The binder covered a patch of strands and loops on an IPT/TIG domain-containing protein from Deinococcaceae, a surface where exposed valines lay beside polar and charged side chains. The binder was an antibody Fv. Every structure and binding effect described here was computed, and none was measured in a laboratory.

Target sequence: MKRAIILLTLTATLAACAPTQTQTPMNVQVTPVLVQVSEATAPGGTVTVQGRHLGGPSTARIRLGATEDGRGGYLVPAANIVSWTDSKIVFTVPAGAPVGGGWLFIEVAGRQSTGLPYSVKSAQ

Starting Fv: VH: EVQLVQSGAEVKKPGSSVKVSCKASGYTFTNYFMNWVRQAPGQGLEWMGEIFPLYGLTFYAQKFQGRVTITADKSTSTAYMELSSLRSEDTAVYYCARLALLSEDGYAMDYWGQGTTVTVSS VL: DIQMTQSPSSLSASVGDRVTITCRISENRDYELAWYQQKPGKAPKLLIYAADKLADGVPSRFSGSGSGTDFTLTISSLQPEDFATYYCQHSYYSEPTFGQGTKLEIK

Predicted starting complex, target first:
């Protein structure tokens, strides 16, 4: 079932500028909040993230191994995303992911979430 | 035992502001969204906004955008809701409610404050 | 703009009756839907979350069902303490929104 995407402004083009705010809240900015992440796992393992305002999969990215301020790290490939709802994300750790500590973030329509510490375990 | 205890009833004039407090206990205040919901006499429930206290991040109902301010004091585990430019139709009971992720299946408001009656009259 | 409509808006029933209240959402989406009970002068109380999950301490005579656009709260055998107003509520992708309420009264 397709979810309502937070990008409700997609059809409100400048060509339709007479309309107006009456149809879509165009300026609402909501930071995605990550509340909880499952325990550390090795590459190939399943990770569950719970939060609020996480949007949906069409514009979304997952960043692992970032610094606490959300810079750096690496993006999880789209093929590794198992499911994505406004409150829960399930993905697998990429096969070549660097082992070690870092920070997990998501990005939804260009907005970066809050972060959670997350470690990738060695594969053995 | 989770408890949310709100400040007492208020009587206000049109055009003024009101600030209602909600003191939380029995859980880690910064780990849960706090929501504000109001109910006018004889009417249903109306969501006003939320805060995630750890970061001070808020999201307001469009109807109240520009008039509502929600804040949290982590050191006292207390959330606040301030509504400005009061009108008679703002007469209502105002509730705080903790929003919890109950298992993997989604959010609900599992604990509510006792309510604060705000009466706006000339 | 998402609309939520509860049916019926009020209902009279007797102790022991099976009662069904519905909540309809204007768009077919995955909704995290909750049901609340409110007695006069009291704060609402959570009954059901995630459409069909019973909240802690809520009697098993309460149940929820549904998905997409149509959701149902059922009380299998009505008790005297169940006379109250019931609200559905969703919070997915948008502002949390409550239904208008269903008042359940003694017949």
């Amino acid at each position: 079932m397709k979810r309502a995407i937070i990008l409700l402004t997609l059809t409100a083009t400048l060509a339709a500028c007479a309309p107006t705010q009456t149809q879509t809240p165009m300026n609402v900015q909501v930071t995605p909040v990550l509340v909880q992440v499952s325990e550390a796992t090795a590459p190939g393992g399943t990770v569950t993230v719970q939060g609020r305002h996480l949007g949906g999969p069409s514009t979304a990215r997952i960043r692992l191994g970032a610094t606490e301020d959300g810079r750096g790290g690496y993006l999880v490939p789209a093929a590794n995303i198992v499911s994505w709802t406004d409150s829960k994300i399930v993905f697998t750790v990429p096969a070549g992911a660097p082992v070690g500590g870092g920070w997990l973030f998501i990005e939804v329509a260009g907005r970066q979430s809050t972060g959670l510490p997350y470690s990738v375990k060695s594969a053995q | 035992e989770v408890q949310l205890v709100q400040s007492g009833a208020e009587v206000k004039k049109p055009g003024s502001s009101v600030k209602v407090s909600c003191k939380a206990s029995g859980y880690t205040f910064t780990n849960y969204f706090m929501n504000w919901v109001r109910q006018a006499p004889g009417q249903g429930l109306e969501w006003m906004g939320e805060i995630f206290p750890l970061y001070g991040l808020t999201f307001y109902a469009q109807k109240f955008q520009g008039r509502v301010t929600i804040t949290a004091d982590k050191s006292t585990s207390t959330a606040y809701m301030e509504l400005s430019s009061l009108r008679s139709e703002d007469t209502a009971v105002y509730y705080c409610a903790r929003l919890a992720l109950l298992s993997e299946d989604g959010y609900a408001m599992d604990y509510w404050g006792q309510g604060t009656t705000v009466t706006v009259s000339s | 703009d998402i609309q939520m409509t509860q049916s019926p808006s009020s209902l009279s029933a007797s102790v022991g009756d099976r009662v069904t209240i519905t909540c309809r959402i204007s768009e077919n989406r995955d909704y995290e839907l909750a049901w609340y009970q409110q007695k006069p002068g009291k704060a609402p109380k959570l009954l059901i979350y995630a459409a069909d999950k019973l909240a802690d301490g809520v009697p098993s005579r309460f149940s929820g069902s549904g998905s997409g656009t149509d959701f149902t709260l059922t009380i299998s055998s009505l008790q005297p303490e169940d006379f109250a107003t019931y609200y559905c509520q969703h919070s997915y992708y948008s502002e949390p929104t409550f239904g208008q309420g269903t008042k359940l009264e003694i017949k």

Numbering is sequential along each chain. Binder residues are marked VH or VL, and unmarked residues belong to the target. At the start, VH Phe33 lay against Val33 and Arg52, while VH Glu50 formed a salt bridge with Arg52 and a hydrogen bond to His53. CDR-H3 spanned Gln50 to Arg52, and VL reached Arg3, Asp86 and Ser87. Each mutant was compared with the reference, the best design up to that point.

With VH L99W + VL D30F, the binder was expected to bind far less tightly. VH Leu99 in CDR-H3 had rested against Arg52, and VL Asp30 in CDR-L1 had formed a salt bridge with Arg3. The mutant could not be placed reliably, so crowding by tryptophan and loss of the charge pair remained only possible causes.

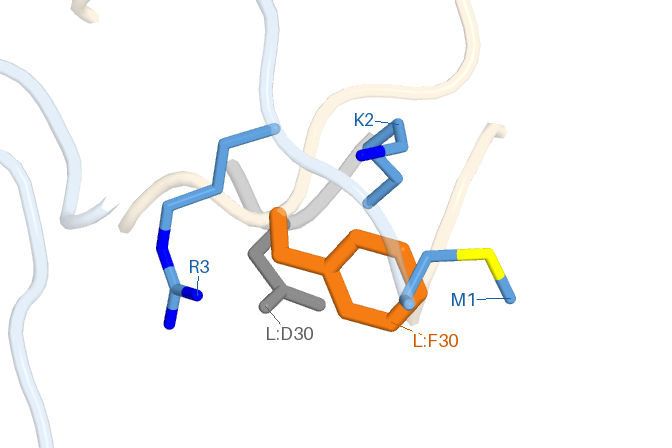
VL D30F near Met1, Lys2 and Arg3, laid onto the reference pose, with the old side chain gray, the new one orange and target residues blue. Throughout, dashed lines are the polar contacts of just the one model drawn; the text follows the consensus of the predictions, so the two can differ.

Adding VH F52Y + VL P96F was predicted to make binding tighter. In CDR-H2, VH Tyr52 kept the Val33 contact and also reached Val35. In CDR-L3, VL Phe96 lay against Arg52, which proline had only grazed, and an aromatic ring is a good partner for arginine's flat guanidinium group. The pose shifted, VL Tyr92 and VL Tyr93 loosened their hold on Asp86, and VL Ser94 gained hydrogen bonds to Arg52 and the His53 backbone. This mutant became the reference.

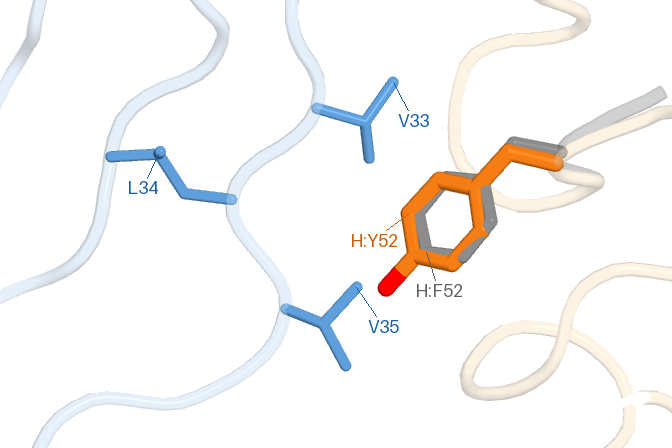
VH F52Y beside Val33, Leu34 and Val35.

The VH L101K + VH S103T mutant was predicted to bind less strongly. In CDR-H3, VH Lys101 lay against Val35 where leucine had met Gln50, and VH Thr103, like the serine, only skimmed the surface. The Fv moved, separating VH Leu99 from Arg52 and VH Tyr52 from Val35, losses that may have outweighed the new contacts.

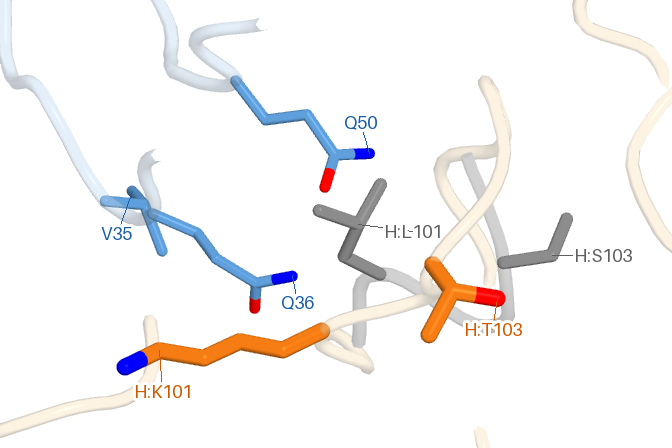
VH L101K + VH S103T near Val35, Gln36 and Gln50.

VH L101R + VL S94E appeared to impair binding in the prediction. VH Arg101 reached Gln36 and hydrogen-bonded to the Val35 backbone. VL Ser94 had made hydrogen bonds to Arg52, His53 and Asp86, but glutamate kept only the backbone bond to Arg52 and put a negative charge close to Asp86. That repulsion was a plausible cost.

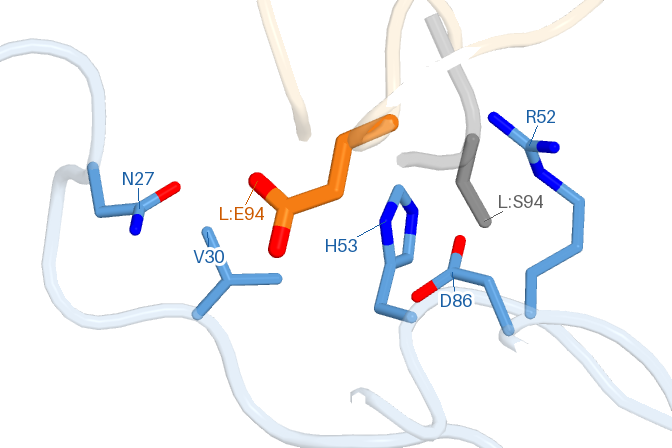
VL S94E among Asn27, Val30, Arg52, His53 and Asp86.

With VH Y52F + VL Y93G, the binder was expected to bind about as tightly. VH Phe52 gave up Val35 but held Val33, and the CDR-L3 tyrosine replaced by glycine had only brushed His53 and Asp86. This hinted that VL Phe96 mattered more than the VH Tyr52 hydroxyl in the earlier gain, although neither was tested alone. The reference stayed.

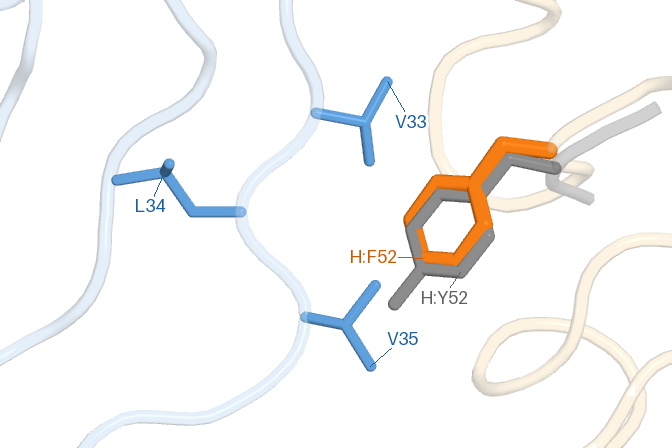
VH Y52F beside Val33, Leu34 and Val35.

Adding VH Y55D + VL S94N was predicted to make binding much weaker. VH Tyr55 in CDR-H2 had leaned on Thr114, which the short aspartate scarcely reached. In a shifted pose, VL Asn94 bonded to His53 but lacked serine's links to Arg52 and Asp86. Either loss could have contributed.

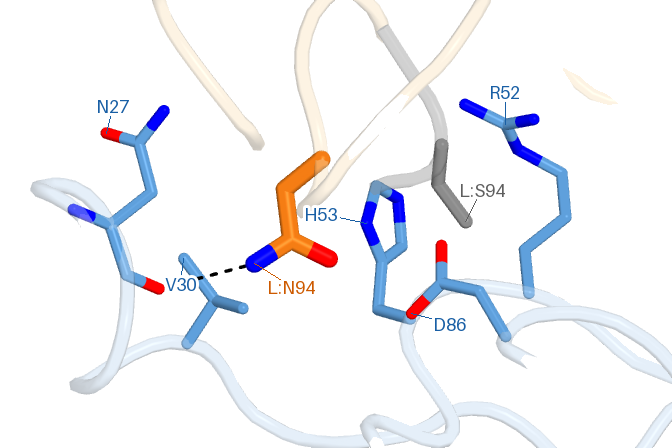
VL S94N among Asn27, Val30, Arg52, His53 and Asp86.

The VH Y55Q + VL Y31D mutant was computed to bind about as strongly as the reference and was not kept. VH Gln55 preserved the Thr114 contact, suggesting that reach counted for more there than an aromatic ring. VL position 31, in CDR-L1, had no lasting contact with either side chain.

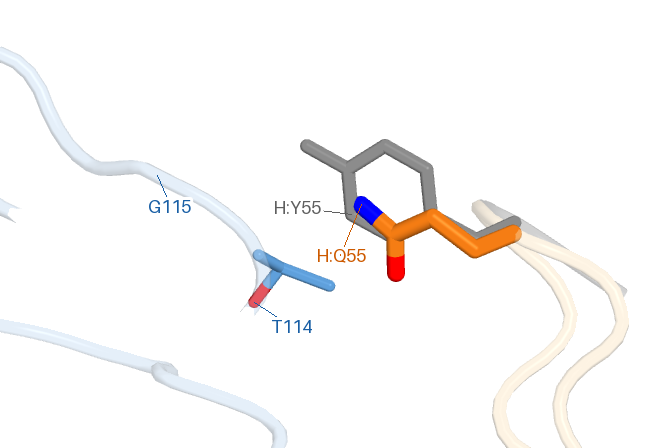
VH Y55Q beside Thr114 and Gly115.

VL Y31G + VL Y93N appeared to improve binding in the prediction. VL Gly31 stayed clear of the target, and VL Asn93 only grazed Asp86, so their own contacts did not explain the gain. Removing the bulky rings may have let the Fv resettle, since VL Ser94 now nestled against Arg52, although VH Tyr52 left Val35 and VH Tyr107 left Ser87. This mutant became the reference.

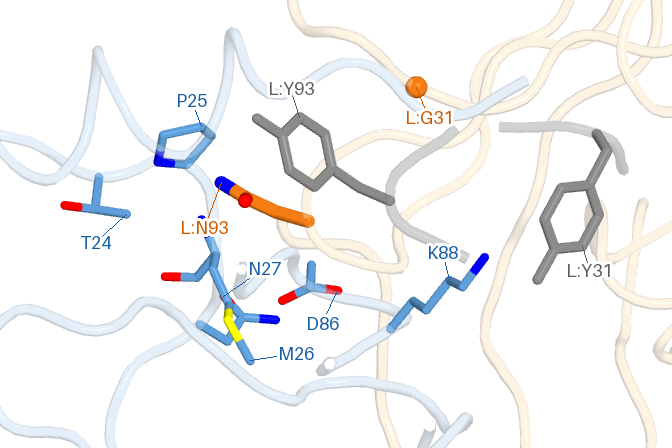
VL Y31G + VL Y93N with Thr24, Pro25, Met26, Asn27, Asp86 and Lys88.

With VL Y92R + VL S94H, the binder was expected to bind far less tightly. VL Tyr92 in CDR-L3 no longer had a steady contact, whereas VL Ser94 engaged Arg52, His53 and Asp86. Histidine may have been too large for that niche, but no dependable pose emerged to show it.

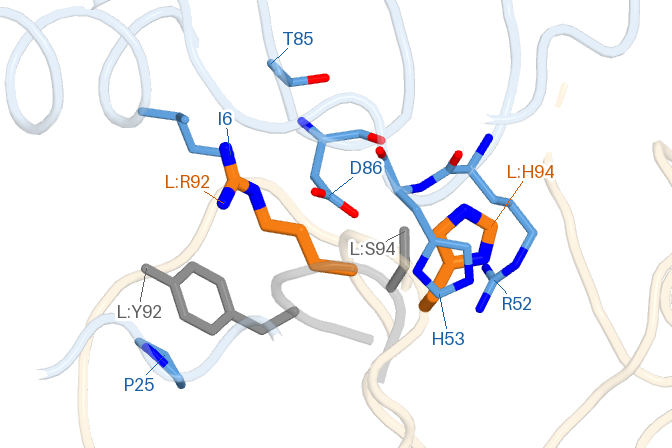
VL Y92R + VL S94H laid onto the reference pose, with Ile6, Pro25, Arg52, His53, Thr85 and Asp86.

Adding VH L57Y + VH Y107H was predicted to make binding weaker. In CDR-H2, VH Tyr57 kept leucine's Thr31 contact and added Thr114. In CDR-H3, VH Tyr107 had covered Gly51 and Arg52 and hydrogen-bonded to the Gly51 backbone, while histidine made only glancing contact in a shifted pose. The smaller, more polar ring may have covered this spot poorly.

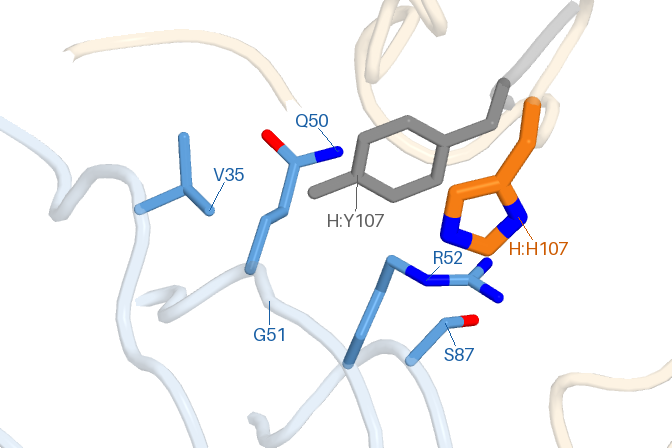
VH Y107H near Val35, Gln50, Gly51, Arg52 and Ser87.

The VH L57A + VL R29L mutant was computed to bind less strongly. VH Ala57 lost Thr31 and only brushed Val33 as the pose moved. VL position 29, in CDR-L1, had no steady contact before or after, so the lost leucine packing in VH was the likelier cause.

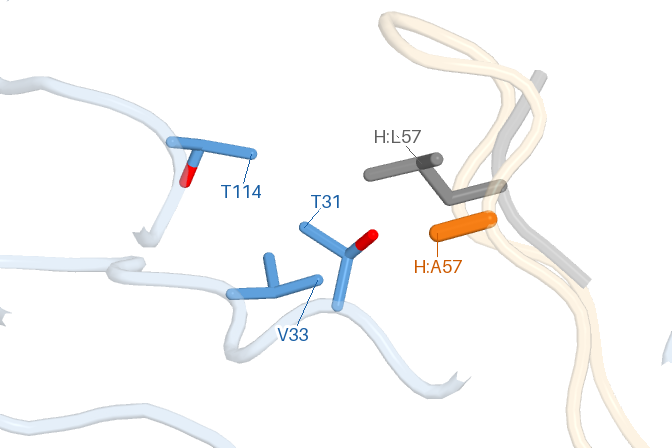
VH L57A near Thr31, Val33 and Thr114.

VH Y52L + VL D30P appeared to impair binding severely in the prediction. VH Leu52 met Val35 instead of Val33, and the interface rearranged. VH Tyr55 moved onto Val33 and gained hydrogen bonds, but VH Phe33 lost Val33, VH Glu50 lost His53 and VH Leu57 lost Thr31. A ring at VH position 52 may have kept these in register. VL Asp30 was by now off the target, though proline could have distorted its loop.

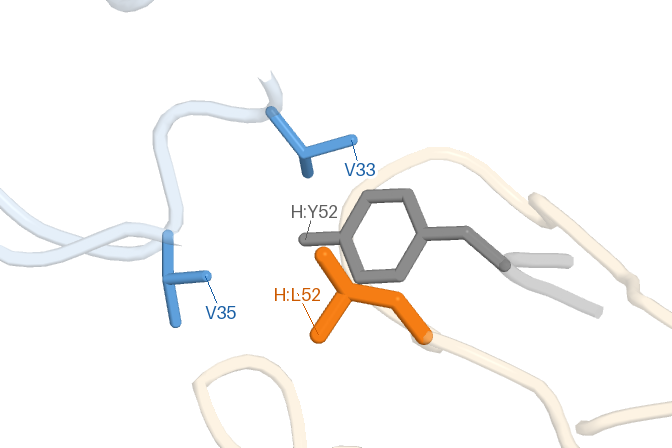
VH Y52L beside Val33 and Val35.

With VH L101S + VL S94E, the binder was expected to bind far less tightly. VH Ser101 traded leucine's packing against Gln36 and Gln50 for a hydrogen bond to Gln50. In the shifted pose, VL Glu94 hardly reached His53 and made none of serine's hydrogen bonds. A new salt bridge from VH Asp105 to Lys88 apparently did not compensate.

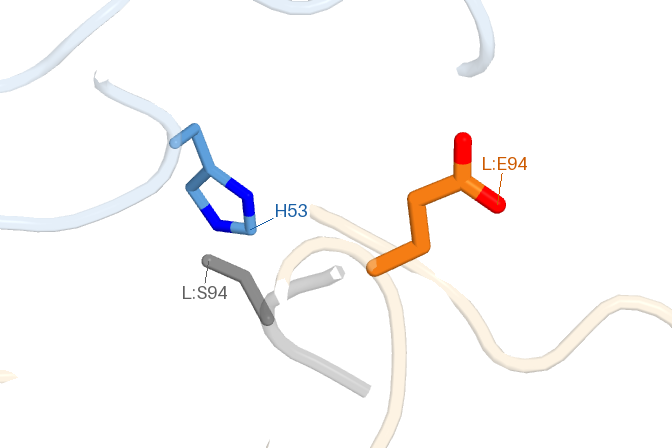
VL S94E near His53, with the old binder laid onto the new pose.

Adding VH L101K + VL R29F was predicted to leave binding about the same, and the reference stayed. VH Lys101 again turned to Val35, while VL Phe29 found no lasting partner. As the Fv shifted, VH Leu99 and VH Tyr107 lost Arg52, perhaps offset by VH Phe33 reaching Val35 and VH Asp105 pairing with Lys88. Lysine could thus be tolerated at VH position 101 in this setting.

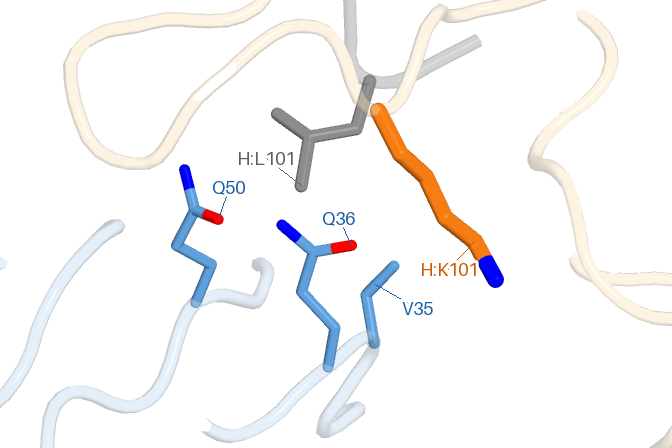
VH L101K near Val35, Gln36 and Gln50.

The VH M34I + VH Y107F mutant was predicted to bind more strongly. VH Phe107 gave up the hydrogen bond to Gly51 but still covered Gly51 and Arg52 and, in an adjusted pose, reached Val35. Nonpolar coverage seemed to matter more than the hydroxyl. VH position 34, in CDR-H1, had no steady contact as either residue, though isoleucine may have helped indirectly. This mutant became the reference.

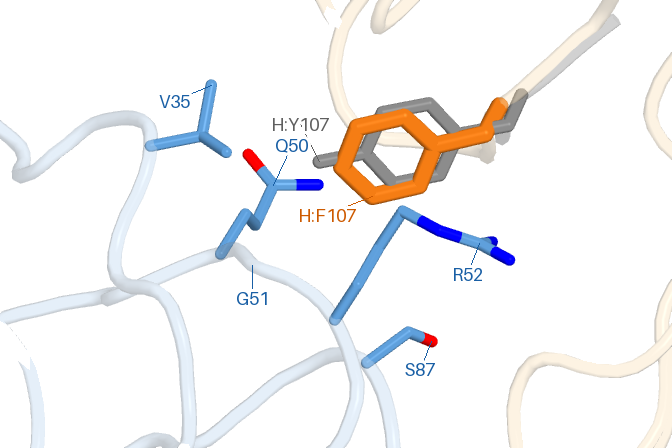
VH Y107F near Val35, Gln50, Gly51, Arg52 and Ser87.

VH Y52R + VH L101F appeared to impair binding severely in the prediction. VH Tyr52 had covered Val33, and VH Leu101 had fitted against Gln36 and Gln50. No reliable pose was found, so a charge beside the valine and a rigid ring beside the glutamines were both unconfirmed suspects.

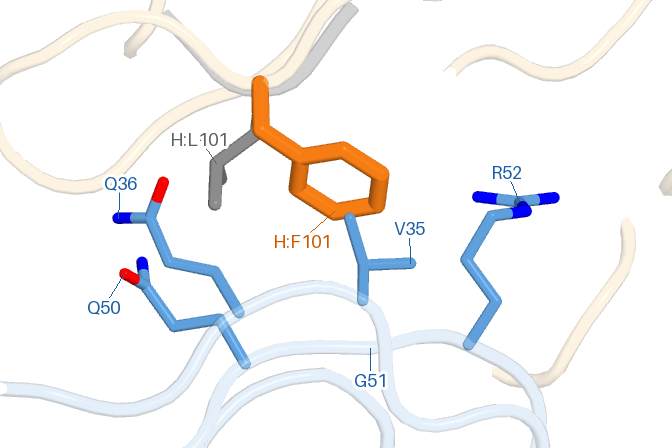
VH L101F laid onto the reference pose, with Val35, Gln36, Gln50, Gly51 and Arg52.

The best design overall carried VH M34I + VH F52Y + VH Y107F and VL Y31G + VL Y93N + VL P96F. It was predicted to bind far better than the starting Fv, with a confidently modelled interface.

Final Fv: VH: EVQLVQSGAEVKKPGSSVKVSCKASGYTFTNYFINWVRQAPGQGLEWMGEIYPLYGLTFYAQKFQGRVTITADKSTSTAYMELSSLRSEDTAVYYCARLALLSEDGFAMDYWGQGTTVTVSS VL: DIQMTQSPSSLSASVGDRVTITCRISENRDGELAWYQQKPGKAPKLLIYAADKLADGVPSRFSGSGSGTDFTLTISSLQPEDFATYYCQHSYNSEFTFGQGTKLEIK

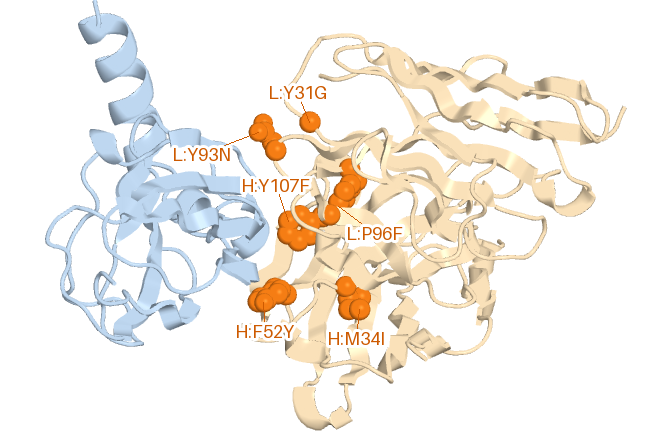
The final complex, with the target pale blue, the binder pale orange and side chains that differ from the start shown as orange spheres.

The predictions favored a binder that enclosed Arg52, with an acid at VH position 50, leucine at VH 99 and aromatic rings at VH 33, VH 107 and VL 96. They favored further rings at VH 52 and VH 59 over Val33, and phenylalanine at VH 107 extending to Val35. The small serine at VL 94 suited the niche among Arg52, His53 and Asp86, and every mutant that replaced it fared worse. At the rim, leucines at VH 57 and VH 101 served for Thr31 and the glutamines, Thr114 was met by tyrosine or glutamine at VH 55, and VL 31 and VL 93 needed no bulk. Because mutations came in pairs, these individual preferences remained inferences. The changes to avoid, on these predictions, were a larger or acidic residue at VL 94, loss of the ring at VH 52, histidine at VH 107, tryptophan at VH 99, and side chains too short to reach the target at VH 55 or VH 57.